# Interface replacements in a nanobody against a beta-lactamase hydrolase-like protein

The target is a beta-lactamase hydrolase-like, phosphatase-like domain-containing protein from Pseudomonadota, and the sequence used may cover only one domain. Its site consists mostly of loops and neighboring helices, which present exposed glycine backbone, a hydrophobic patch and several charged side chains.

Target sequence: MEIRRVDAHFAVAPQLQAGDMTRLADEGFTTIICNRPDGEEPGQPPVADIAEAATAAGLAFYFIPVSGGEFPDNAVSAFREVRQKASGPVLAFCRTGTRSITLETLANPDDRSVEDRLSRAAGAGYDLQGLAESLAG

Starting nanobody (VHH, 119 residues): EVQLVESGGGLVQPGGSLRLSCAASGFVFDVTGMSWVRQAPGKGLEWVATIGTVYDDPDYVDSVKGRFTISRDNAKKSLYLQMNSLRAEDTAVYYCARGYDGHTEADYRGQGTLVTVSS

Modelled complex:
């Protein structure tokens, strides 16, 4: 499990397993967001199994799936709401973390400039330059 | 609207090489996993290769490992398949596809480009 921290309050990760949830709770996370739809690959853990394990470990769990390089306004708004209402650090995941960091950058829960958001994504290991025009609008 | 436009197919002798291209538009290409699939005459679709974003190594069907290389250029919103050491069994229509699932029909694919490997 490879956690890529953006700051003290938010991190992204590649695909999580149900067995990771106890460790994530022990590391201080309070909230898990899954951004990966079920059924993308053979052997992909069902989101229901991960959600059950997260709840058993005392973590809040939210399912906000996106795919196809498309980020609907309602998904972005839901992601922002979860980030702003969370009682502690949030971990969001998808296949590689890329969709999760993209949702964070679009949702902009901390109301940062475009340059700051792109720089923070790059510091976590994600090049989101392809978003620059849509963020500027 | 999503568009995927394949090119680069043609007639080539066994042992030869071709490079396929796919131009993508209508979605955030940079953050999207992409695949090549192919359909040989009279057969179903076969997954060939998948490339993710960062932290995700390309993956290939066993029959093309060591011969084909999938790559992408995010600045050009383009996906590529370098095909070397071509064999008659590589003859197929090749499709660029959105997504990672190589075991079912991909989420979205183009019109395809024909590769014919013949003496």

All structures and binding outcomes in this ranked series of variants are computed, and none has been tested experimentally. Numbering is sequential along each chain and follows no antibody scheme.

In the starting binder, V28 and V31 of CDR1 lie against target F71, and T32 meets the target's G68–G69 loop. In CDR2, T53 hydrogen-bonds to target T96 and T98, while V54 and Y55 rest on target Y126. CDR3 contributes R98, Y100 and H103. This sequence is the initial working design, the reference for each variant until a better one replaces it.

## R98L/Y100W

The R98L/Y100W variant's predicted engagement with the target fades sharply. In the working design, binder R98 forms a salt bridge with target E70 and a hydrogen bond to the G68 backbone, while binder Y100 lies against target E41 and R95. The variant has no reliable modeled pose. Leucine cannot supply arginine's polar contacts, but either replacement could be responsible.

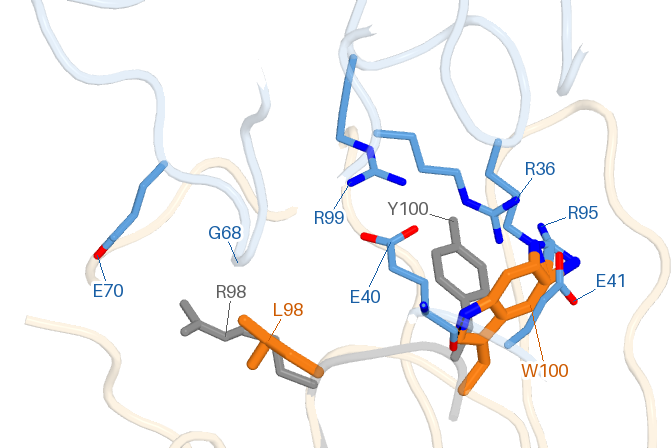
R98L/Y100W near target E41, G68, E70 and R95, with old side chains gray, new ones orange and target residues blue. The close-ups each come from a single predicted structure, whose polar contacts are dashed; the text counts only contacts that most of the models share.

## G26R/T32H

Modeled with the target, G26R/T32H is seemingly a far weaker binder. Binder G26 has no steady contact, whereas T32 touches target G68 and hydrogen-bonds to the G69 backbone. The variant's placement is uncertain. Losing either that bond or glycine's flexibility may disturb CDR1.

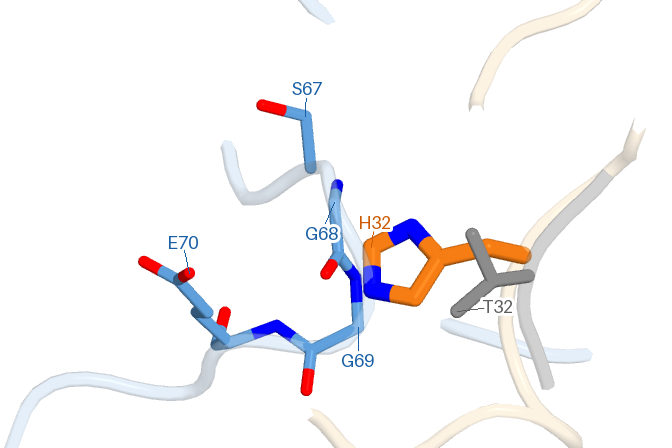
T32H laid onto the earlier pose, beside target S67 to E70.

## Y55L/D56N

The computed affinity of Y55L/D56N comes out far behind that of the working design. Binder Y55 contacts target R4 and Y126 and hydrogen-bonds to the G125 backbone, and binder D56 pairs with target R95. No dependable complex emerges. Removing the aromatic ring and neutralizing the salt bridge are both plausible costs.

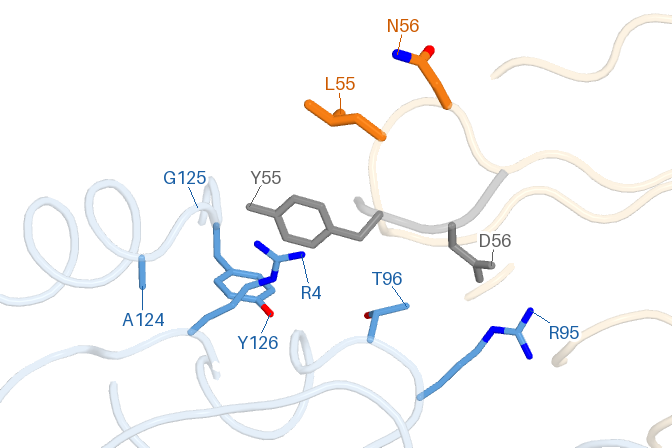
Y55L/D56N laid onto the earlier pose, near target R4, R95, G125 and Y126.

## V31F/Y100Q

The predicted interaction between the target and V31F/Y100Q suffers greatly. Binder V31 fits against target F71 and T98, where phenylalanine may be too large, and glutamine lacks the ring that binder Y100 offers to target E41 and R95. With the variant's pose unresolved, both explanations remain inferences.

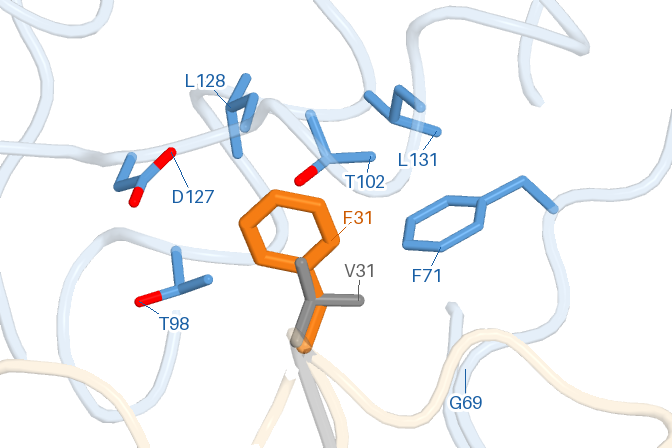
V31F laid onto the earlier pose, among target F71, T98, T102 and L128.

## T32R

With T32R, modeled engagement drops steeply. This single replacement exchanges the compact threonine at target G68 and G69 for a long, charged side chain, and no credible pose remains. Arginine probably fits poorly against this stretch of backbone.

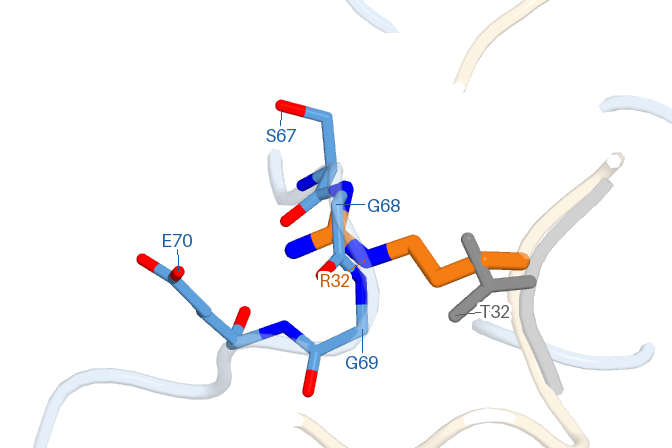
T32R laid onto the earlier pose, beside target G68, G69 and E70.

## G26K/Y55E

G26K/Y55E appears in the model to bind far more weakly. Glutamate might be expected to attract target R4, but it gives up the ring that binder Y55 sets against target G125 and Y126. The variant cannot be placed reliably, and the loss of binder G26 may also contribute.

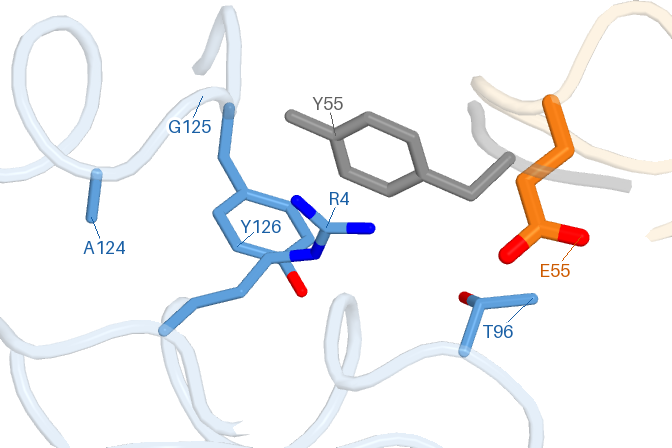
Y55E laid onto the earlier pose, near target R4, G125 and Y126.

## V31I/Y55N/Y100V

The predicted affinity of V31I/Y55N/Y100V falls far short of the working design's. Isoleucine adds bulk beside target F71, while smaller residues replace the tyrosines that meet target Y126 and R95. Packing may therefore deteriorate in all three CDRs, although there is no trustworthy pose to show it.

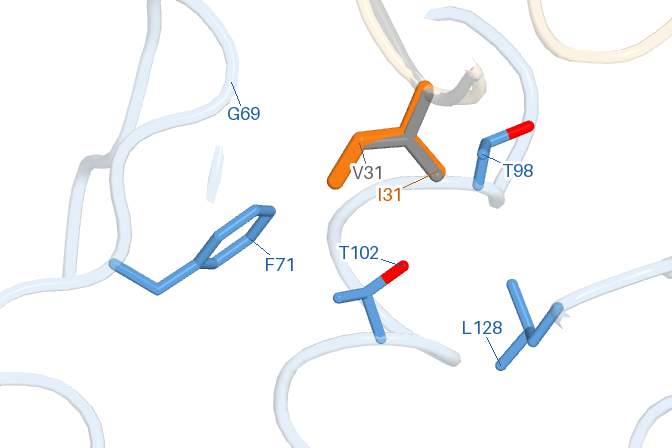
V31I laid onto the earlier pose, among target F71, T98 and T102.

## R98K

The modeled interaction suffers heavily with R98K. Lysine keeps the positive charge, yet the complex is no longer well defined. Charge alone thus seems insufficient: arginine's reach and branched guanidinium group may be needed to engage target E70 and the G68 backbone together.

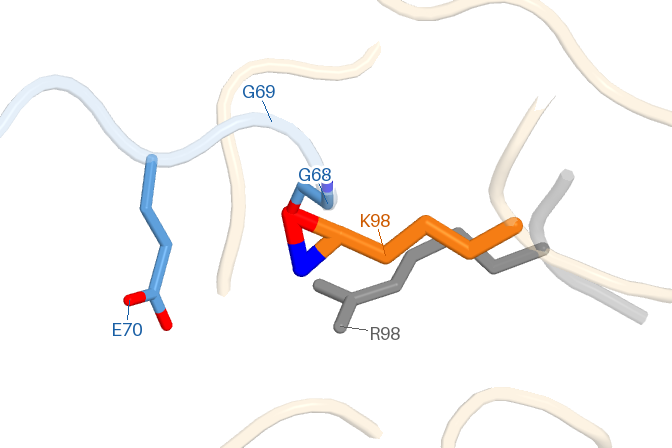
R98K beside target G68, G69 and E70.

## V28I

The V28I variant's predicted engagement intensifies. Like valine, binder I28 makes a backbone hydrogen bond with target G69 and lies against F71 and L131, although it no longer packs against G69. Its extra carbon probably fills the hydrophobic patch better. This variant becomes the working design.

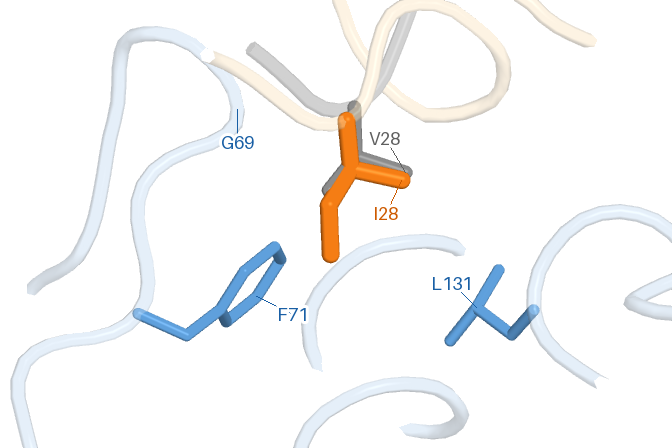
V28I beside target G69, F71 and L131.

## T32Y/G102D

Modeled in complex, T32Y/G102D is seemingly a stronger binder. Binder Y32 rests on target G69 and hydrogen-bonds to the backbone of G68, where threonine bonded to G69. Binder D102, replacing a glycine with no steady contact, forms a salt bridge with target R99 and hydrogen bonds with R95 and T96.

The pose also shifts. Binder D30 gains contacts with target L128 and G130, while binder F27 leaves target G69, I28 loses its backbone bond, and Y55 leaves target R4. The new contacts apparently outweigh these losses, though neither replacement can be credited alone. Both are carried forward.

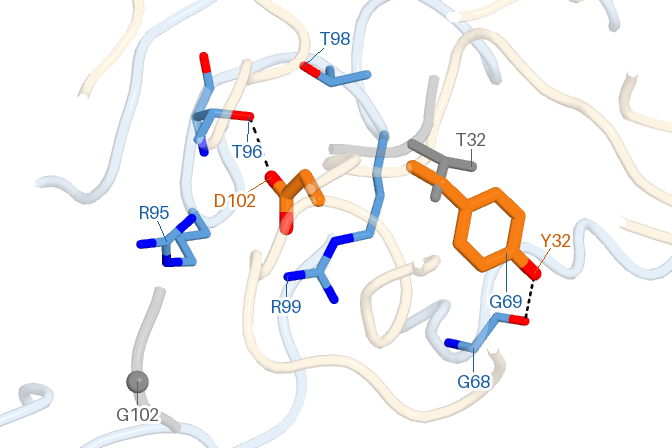
T32Y/G102D near target G68, G69, R95, T96 and R99, with the old binder laid onto the new pose.

## H103W

The computed affinity of H103W trails the working design by a wide margin. In the shifted pose, binder H103 lies against target E40, E41 and R95. Tryptophan holds no steady contact, and binder D102 loses its packing against target R95. The larger ring may unsettle this part of CDR3.

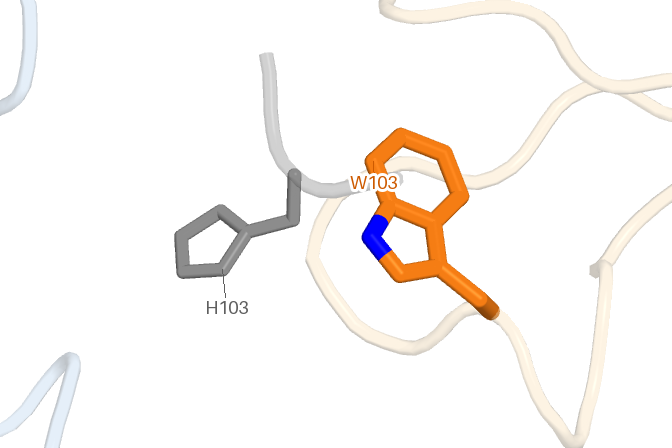
H103W, with the old binder laid onto the new pose.

## Y55R/P58T/H103G

The predicted interaction between the target and Y55R/P58T/H103G benefits. Binder R55 keeps tyrosine's backbone hydrogen bond with target G125, gives up packing against D127 and bonds to the A122 backbone, despite approaching the like charge of target R4. Binder position 58 has no steady contact before or after, and G103 sheds those of histidine.

Nearby, binder D101 moves away from target G68 and the like-charged E40, and hydrogen-bonds to target T96. Glycine may permit this adjustment, which suggests that lost histidine contacts alone do not explain the H103W result. All three replacements enter the working design, their separate effects unknown.

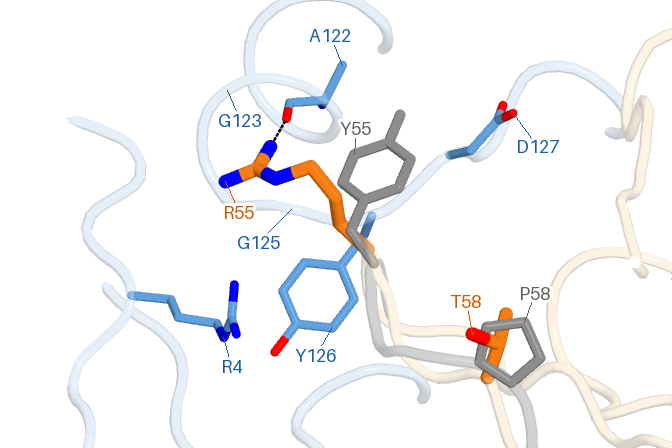
Y55R and P58T, with target R4, A122, G125 and D127.

## D30F/V31L/R55N

The D30F/V31L/R55N variant's engagement is expected to fade markedly. Binder F30 adds packing against target T102 and L131 but loses aspartate's hydrogen bonds to the G130 and L131 backbone. Binder L31 keeps target F71 but trades T98 and T102 for G69, and binder N55 retains only the backbone bond to target G125. Binder N74 also loses its bond to target G130. The added hydrophobic contact seemingly cannot offset these losses.

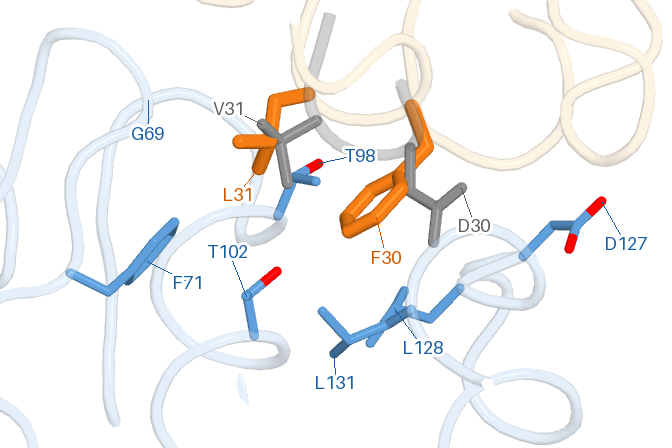
D30F and V31L among target F71, T98, T102, L128 and L131.

## Y32H

In the modeled complex, Y32H seems to bind about as well as the working design. Histidine only grazes target G68 and G69, so tyrosine's hydrogen bond there appears dispensable in this setting. The earlier G26R/T32H result may therefore reflect G26R or the different starting interface. The working design keeps Y32.

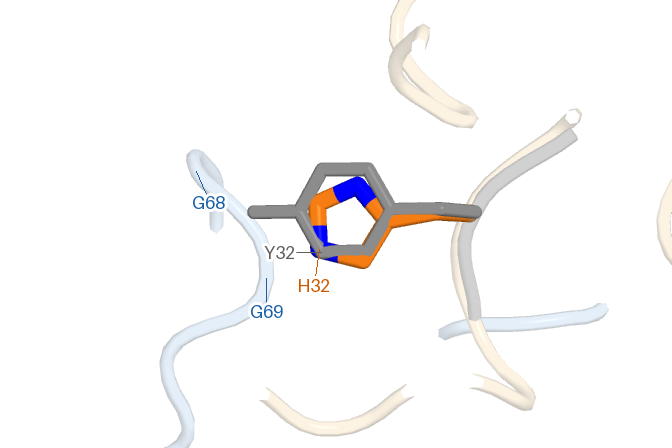
Y32H beside target G68 and G69.

## V31L/Y32D/D102E

The predicted affinity of V31L/Y32D/D102E comes out far behind. Binder L31 loses target T98, binder D32 makes no lasting contact, and binder I28 separates from target F71. At binder position 102, aspartate by now only brushes target R95, as does glutamate. The contacts thus point toward CDR1 without singling out one replacement.

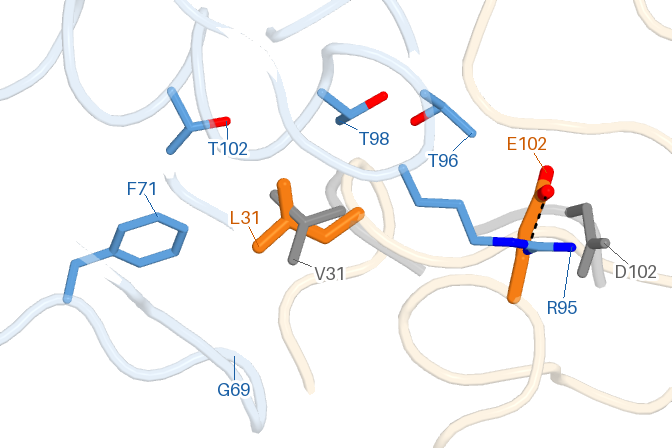
V31L and D102E, with target F71, R95, T98 and T102.

## T53I/D102N

With T53I/D102N, the computed interaction suffers severely. Isoleucine lacks the hydroxyl with which binder T53 can hydrogen-bond to target T98, and asparagine removes a negative charge near target R95. The variant has no well-defined pose, and either loss could matter.

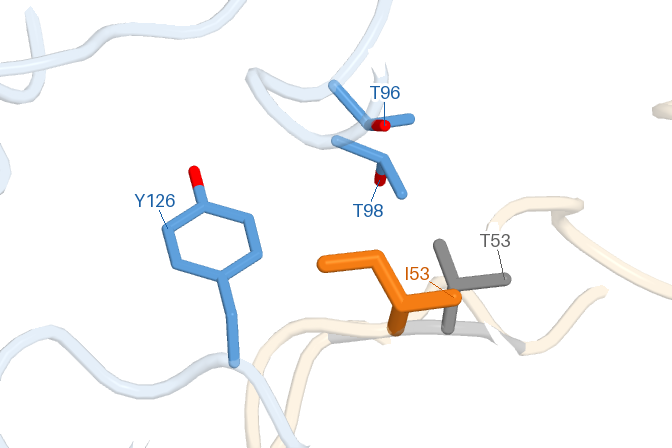
T53I near target T96, T98 and Y126.

## V31L/T53A/V54L

Predicted engagement weakens greatly for V31L/T53A/V54L. Binder V31 and T53 both meet target T98, and binder V54 rests on target Y126. The replacements enlarge both valines and remove the threonine hydroxyl, which may spoil a close fit, but the new pose is too uncertain to interpret.

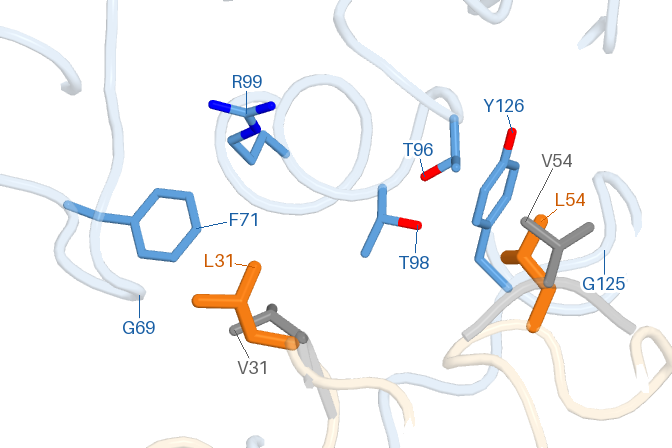
V31L and V54L laid onto the earlier pose, near target F71, T98 and Y126.

## The final design and what the target favors

The best design carries V28I/T32Y/Y55R/P58T/G102D/H103G. It ranks far above the start in the predictions, and its interface is modeled with confidence.

Final sequence: EVQLVESGGGLVQPGGSLRLSCAASGFIFDVYGMSWVRQAPGKGLEWVATIGTVRDDTDYVDSVKGRFTISRDNAKKSLYLQMNSLRAEDTAVYYCARGYDDGTEADYRGQGTLVTVSS

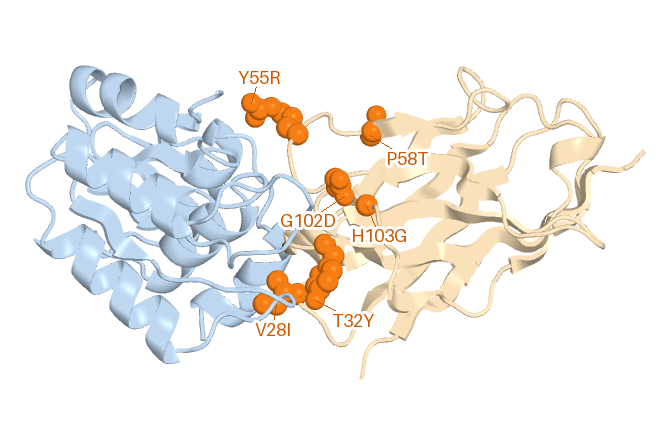
The final complex, with the target pale blue, the binder pale orange and side chains that differ from the start as orange spheres.

The predictions favor closely fitting aliphatic residues around target F71: isoleucine at binder position 28, the only improvement isolated by a single replacement, and valine at 31. Beside them, binder T53 supplies a hydroxyl to target T98, and binder V54 covers target Y126.

Around this center, the favored design hydrogen-bonds to exposed target backbone, with binder D30 at G130 and L131, Y32 at G68, R55 at A122 and G125, and framework N74 at D127 and G130. Position 32 also accepts histidine. In CDR3, binder D101 pairs with target R95 and is followed by D102 and a flexible G103. Binder R98 is worth keeping, since even lysine fares poorly in the starting design, although it is not among the final contacts.

The predictions argue directly against R32, K98 and W103 in the binder. Larger residues at 31, loss of the hydroxyl at 53, basic residues at 26, and leucine, glutamate or asparagine at 55 are also disfavored, though that evidence comes only from combined replacements.